Student: The target is a VOC domain-containing protein from Actinoplanes sp. TBRC 11911: MQILRTLVRIVVDSLDDSLPLFEDLTDTTGIRFPYREWQIGIAQDFLLVQIPAGTGPAWVIQALCVVDELSETLQTLTDGGAEILRGPTDVPSGRNIIARHSDGMVIEYLLPNADMAKLLQTAG

The starting binder is this nanobody: EVQLVESGGGLVQPGGSLRLSCTTSTSISRFDAMGWYRQAPGKQRELVASITSSGSTYYADSMKGRFTISRDNARNTVFLEMNNLTTEDTAVYYCNAKRYLEFGLYLEYWGQGTQVTVSS

The predicted pose of the binder on its target:
């Protein structure tokens, strides 16, 4: 198994304001797409999640790791003492695992489907 | 339609005990985490205890040793056993359930609450 990419999750009030900053910081053209009632932006290794003001989530992952498979990923996580909070589970972007590591860090591991893989390959 | 229904609240003397129950309208296994929050008048809602689908538990520091969270999958119920209660434990207690999604997002469900009053 390999971690192909690691994205830092950032909660923002407005992608219109925030995405251009991260595009400038990374010198890339970002992408954006809807997810349920939320808006998602990606610039290089930054994952921006737009959440309506005053409704912010109680749970914050620190990173999203894109992986090339989940069976060995799951085995490595459990052998390392991580707690599997959810998954492996089918999701619109592919399949994911959400794990809490022994130091309290929560990370989402994504095996992307073809559509999501294509989006991630675009300049970020 | 997900419904969470709390019960077991009431009036109790200081030093007493209560057991709260939260029953779900669907299988409890559909949720990745369940827990209890409380809110006293004029105060912020605060986490009391939570339990994951795998059985891992967490307690806020002020509740450690006095409160115990547990789950009964067959009855679709989560319990909070509260011992050695004080007047500072007086609050509305809310059941909470979470279903994790993607990108660090989750769906969240709340019960209507059950009143716990600790008074001599």

Tutor: Every structure and binding outcome here comes from prediction, not measurement.

Student: Numbering each chain sequentially, how do you rate the binder edits T to V at position 52 and Y to R at position 100?

Tutor: Very harmful, by prediction. In CDR3, Y100 lies against the target's W59, L85, R86 and I98, while T52 only grazes the target. The variant has no reliable pose. Arginine may suit that greasy patch beside a positive charge poorly, though neither edit is tested alone. The start remains the baseline.

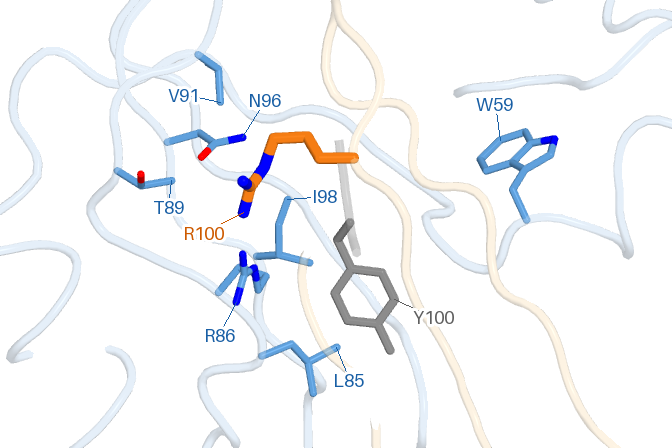
Y to R at position 100, with the old side chain gray, the new one orange and target residues, including W59, L85, R86 and I98, blue. These views use one predicted model apiece and draw its polar contacts as dashes; the text follows the consensus of the predictions, so the two can differ.

Student: Are Y to M at position 100, L to R at position 105 and L to F at position 107 expected to increase affinity?

Tutor: No, a large decrease is expected, so they are dropped. The binder's L105 normally nestles among the target's Y35, W38, V49 and I51, where burying a charge is probably costly. Position 100 also loses its ring, and no dependable pose emerges to separate the effects.

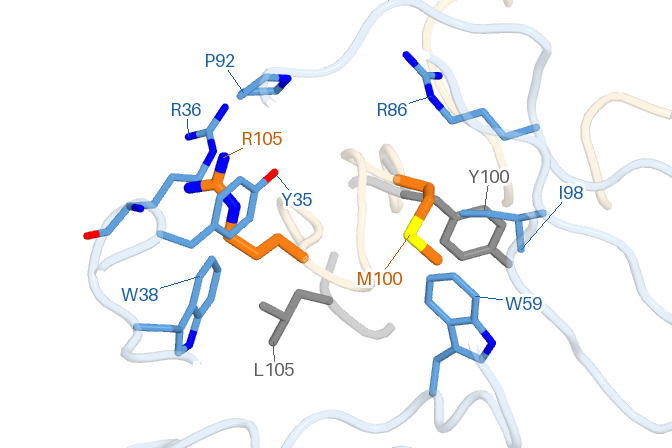
L to R at position 105 and Y to M at position 100, overlaid on the earlier pose, with target Y35, W38, W59 and I98.

Student: Before I order T to V at position 52 with Y to E at position 100, do they hurt binding?

Tutor: Yes, predicted binding suffers badly, and the baseline stays. Again the binder cannot be placed with confidence. Both charges fare poorly at position 100, suggesting a need for hydrophobic bulk, although the valine shared by both rounds could contribute.

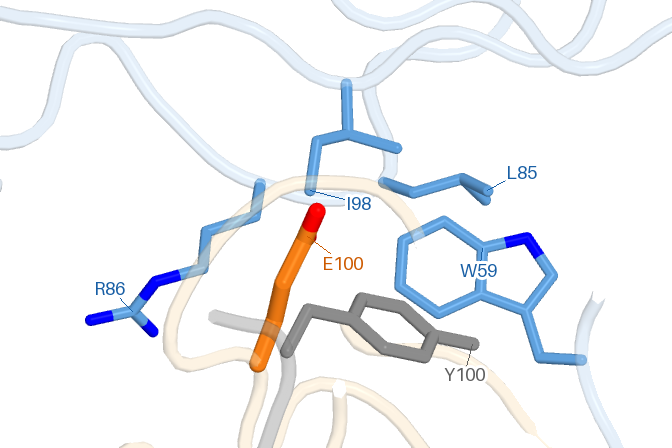
Y to E at position 100, overlaid on the earlier pose, with target W59, L85, R86 and I98.

Student: Should A to L at position 33 and Y to F at position 100 leave binding intact, or change it?

Tutor: Change it for the better, the model says, making this the baseline. F100 keeps the packing on target L85, R86 and I98 and the backbone hydrogen bond to R86, but leaves W59. The binder's L33 makes no steady contact, while its Y58 now meets target R100. Shedding the hydroxyl may suit the nonpolar patch, but either edit could be responsible.

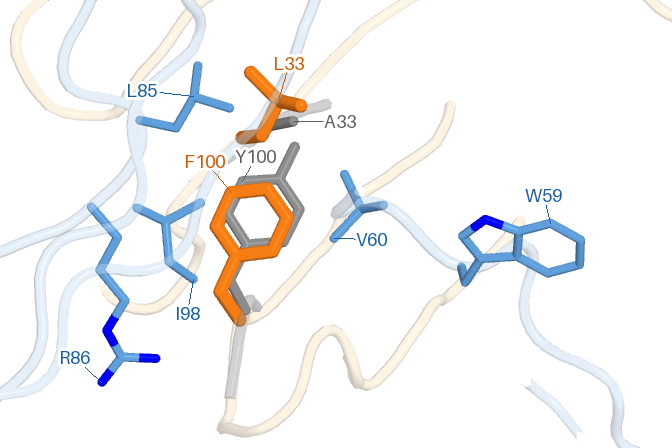
Y to F at position 100 and A to L at position 33, with target W59, L85, R86 and I98.

Student: Is G to D at position 104 with L to M at position 105 a gain-of-binding variant?

Tutor: No, it is predicted to lose heavily, and is set aside. The backbone of G104 hydrogen-bonds to target E108, so aspartate would plausibly crowd that spot and repel the glutamate. Methionine may also fit leucine's pocket less well. Without a trustworthy pose, both remain inferences.

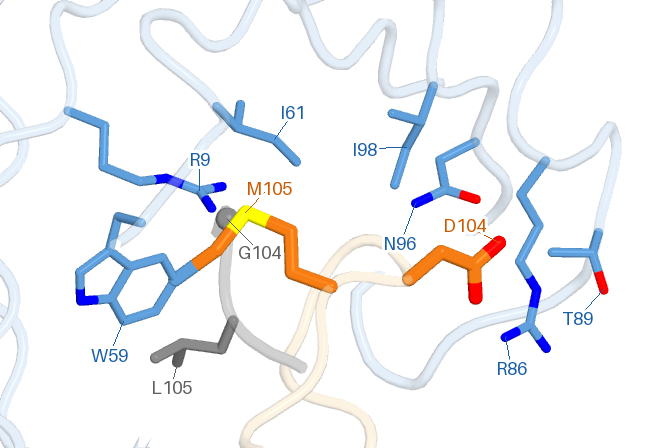
L to M at position 105 and G to D at position 104, with target R9, W59, I61 and N96.

Student: How do F to L at position 100 and G to N at position 104 alter recognition?

Tutor: Modelled recognition worsens, so the baseline holds. L100 keeps phenylalanine's partners, and N104 even adds hydrogen bonds to target R9 and A63. However, the binder's E102 loses its bond to target Y35, and its T52 and L105 lose packing on target L85 and I51, respectively. Making room for asparagine may shift the loop.

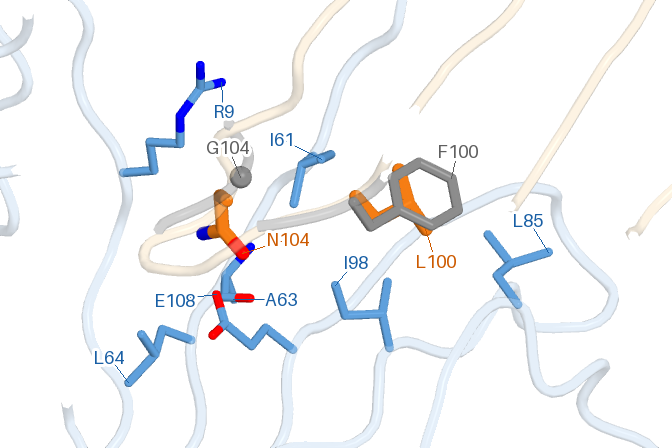
G to N at position 104 and F to L at position 100, with target R9, A63, I98 and E108.

Student: Rate this round: R to S at position 30, Y to R at position 58 and K to V at position 98.

Tutor: Beneficial, by prediction, and all three carry forward. Position 30 has no steady contact either way, V98 brushes target W59, and R58 rests on target R100 despite their like charges. Elsewhere, binder S56 gains a hydrogen bond to target E83, and F100 reaches target I61. Those gains may matter, since the edited residues' own contacts explain little.

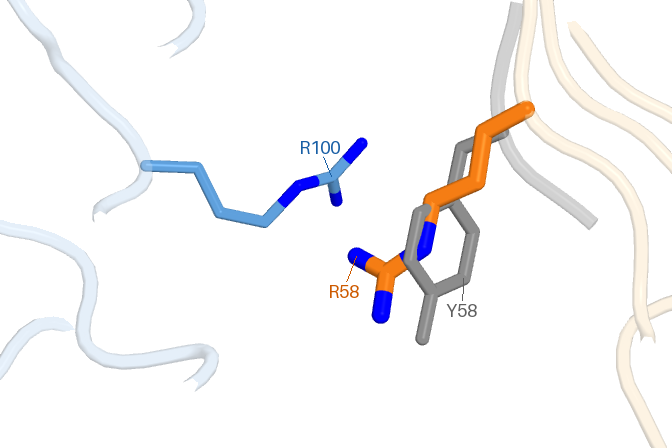
Y to R at position 58, with target R100.

Student: Should L to W at position 33 and F to M at position 100 raise affinity?

Tutor: No, a steep fall is expected, and neither is kept. In this baseline L33 touches target W59, as does its replacement. M100 gives up packing on target I61 and R86, and binder E102 ends up near the like charge of target E108. A flexible chain probably fills the patch less well than a ring.

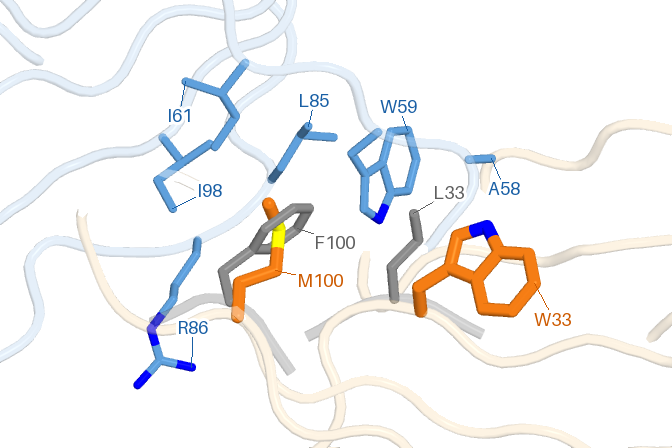
F to M at position 100 and L to W at position 33, with target W59, I61, L85 and R86.

Student: Would S to Y at position 50, F to V at position 100 and Y to L at position 106 hurt binding?

Tutor: Yes, computed binding suffers, so the baseline stands. Y50 gains a hydrogen bond to target E83, but binder S56 loses its own. The small V100 no longer reaches target W59, I61 or L85 and loses the backbone bond to R86. L106 lacks tyrosine's bonds to the target backbone at A58 and W59. The losses seem to outweigh the gain.

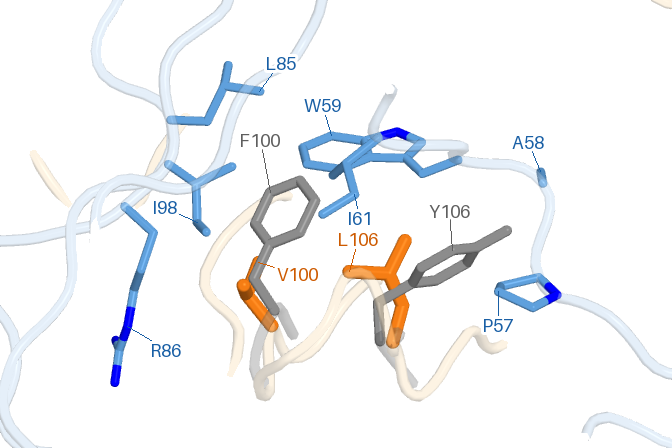
F to V at position 100 and Y to L at position 106, with target A58, W59, R86 and I98.

Student: Will binding stay intact with V to P at position 98, F to Y at position 100 and L to D at position 107?

Tutor: It is predicted to change greatly for the worse, and the edits are discarded. D107 forms a salt bridge with target R36, but binder L101 stops packing there, and Y100 misses target I61. Proline makes no steady contact and might distort the base of CDR3.

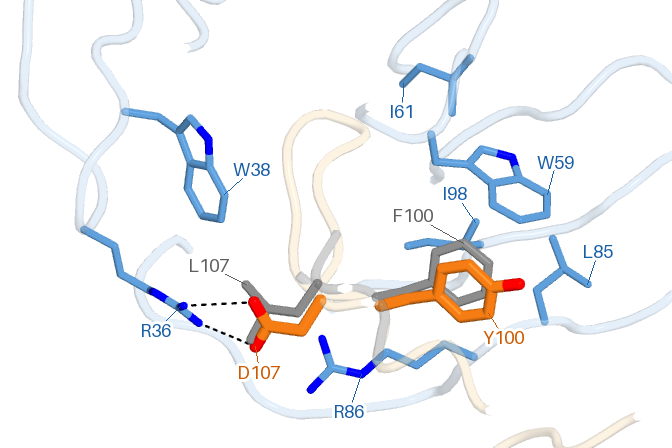
F to Y at position 100 and L to D at position 107, with target R36, W38, I61 and R86.

Student: Does S to T at position 50 with F to Y at position 100 count as a gain?

Tutor: No, it loses predicted binding, leaving the baseline unchanged. T50, like serine, only skims target R100. The binder's Y100 loses contact with target W59 and the backbone bond to R86, which hints that the hydroxyl is unwelcome.

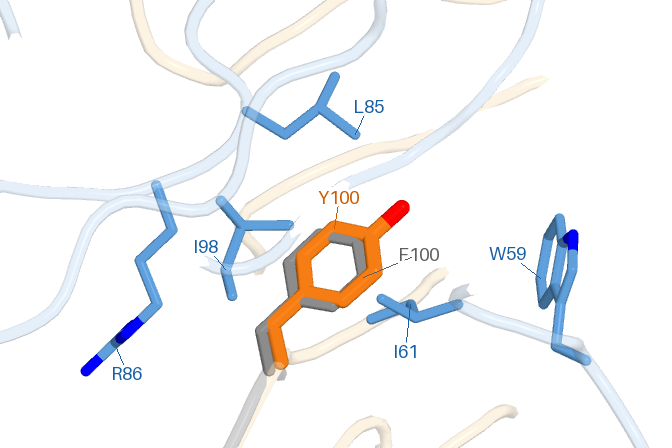
F to Y at position 100, with target W59, I61, L85, R86 and I98.

Student: What happens to recognition with F to I at position 31, V to F at position 98 and F to Y at position 100?

Tutor: It worsens sharply in the model, so none is retained. Position 31 has no steady target contact, and F98 just grazes target P57. Y100 loses target L85, and binder E102 approaches target E108, although L101 gains a backbone bond to target R86. These shifts hardly explain so large a drop.

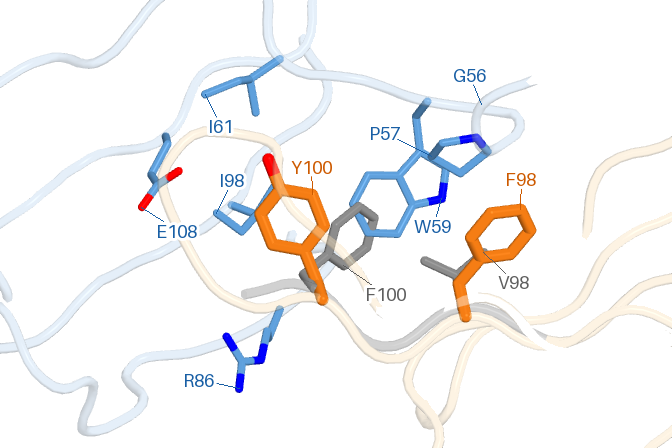
F to Y at position 100 and V to F at position 98, with target P57, W59, R86 and E108.

Student: How would you rate L to D at position 33 with R to E at position 58?

Tutor: Beneficial, the prediction says, and this becomes the baseline. D33 still lies against target W59 and adds a hydrogen bond to it. E58 removes the like-charge pairing with target R100, though it scarcely touches that residue. The binder's T52 and S54 also gain hydrogen bonds to target E83. Less repulsion and more polar pairing could both help.

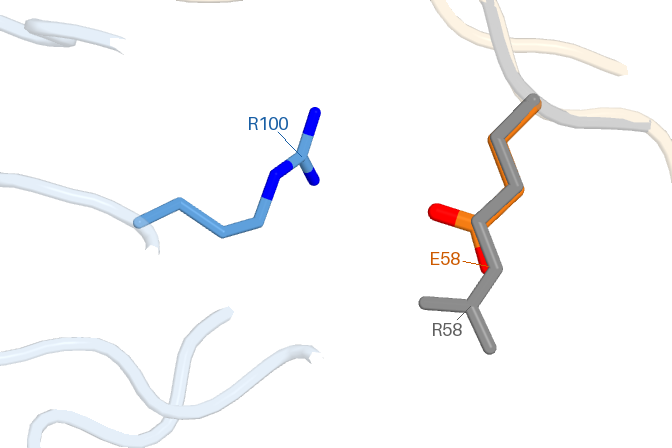
R to E at position 58, with the old binder overlaid on the new pose beside target R100.

Student: Is higher affinity expected from D to N at position 32 and L to S at position 105?

Tutor: No, much lower affinity is expected, and both are dropped. D32 has a salt bridge with target R86 that neutral asparagine cannot make, and serine is probably too small and polar for leucine's pocket. No credible pose shows which matters more.

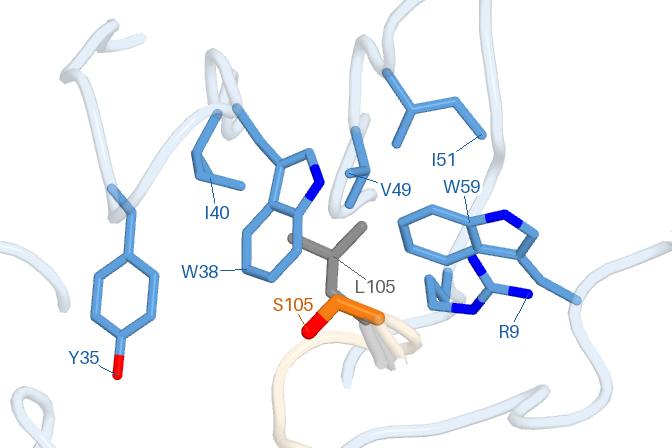
L to S at position 105, with target Y35, W38, V49 and I51.

Student: Before I order S to T at position 56, F to N at position 100 and L to F at position 105, is there a cost?

Tutor: Yes, predicted binding suffers severely, so keep the baseline. There, S56 hydrogen-bonds to target R100, while F100 and L105 fill largely hydrophobic sites. The variant finds no convincing pose. Asparagine may be too polar for one site and phenylalanine too bulky for the other.

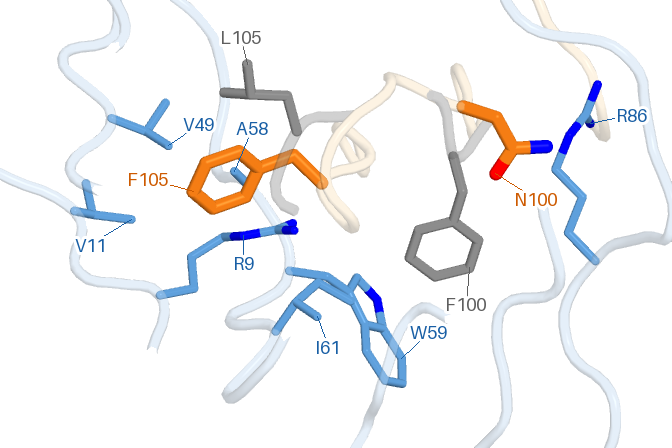
L to F at position 105 and F to N at position 100, with target V49, W59, I61 and R86.

Student: Should I expect S to N at position 30 and L to I at position 101 to change binding?

Tutor: Yes, expect a large change for the worse, so neither carries forward. N30 has no steady contact. I101 keeps target R36, W38 and N96 but loses Y35, and the binder's V98 and Y106 both come away from target W59. Isoleucine's branching near the backbone may displace the loop.

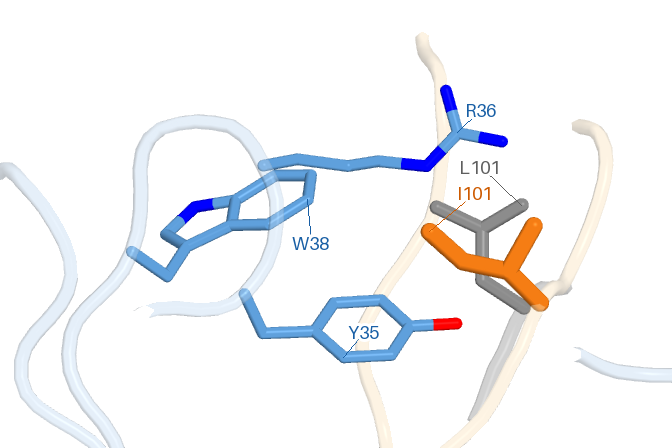
L to I at position 101, with target Y35, R36 and W38.

Student: Which design is best overall?

Tutor: The one carrying S30, D33, E58, V98 and F100, which has a confident modelled interface and is predicted to bind far better than the start: EVQLVESGGGLVQPGGSLRLSCTTSTSISSFDDMGWYRQAPGKQRELVASITSSGSTEYADSMKGRFTISRDNARNTVFLEMNNLTTEDTAVYYCNAVRFLEFGLYLEYWGQGTQVTVSS

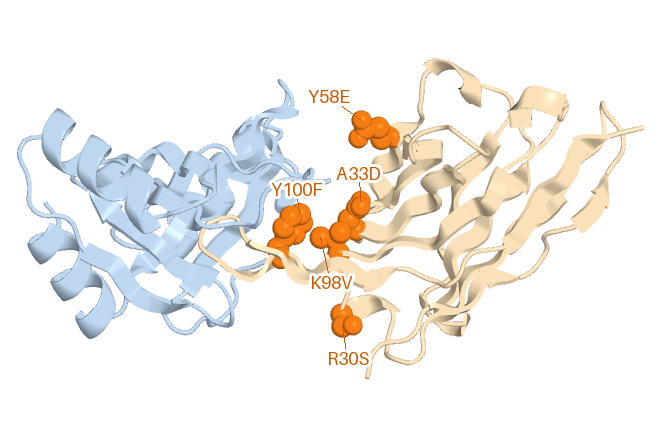
The whole final complex, with the target pale blue, the binder pale orange and side chains that differ from the start as orange spheres.

Student: So what does this target want from a binder?

Tutor: The predictions favor an interface carried by CDR3. They prefer phenylalanine at 100, against target W59, I61, L85, R86 and I98, leucines at 101 and 105 around target Y35 and W38, and glycine at 104, whose backbone bonds to target R9 and E108. Tyrosine at 106 bonds to the target backbone. The binder's E102 bonds to target Y35 and S93, and its F103 sits among target F33, Y35, I40, L47 and M116, though neither is varied.

Around that core, they favor polar partners: binder D32 for target R86, D33 for target W59, and T52 and S54 for target E83, with no positive charge facing target R100. They disfavor charged, polar or smaller side chains at binder position 100, a side chain at 104, and replacing either leucine. Since every round combines edits, each preference is an inference.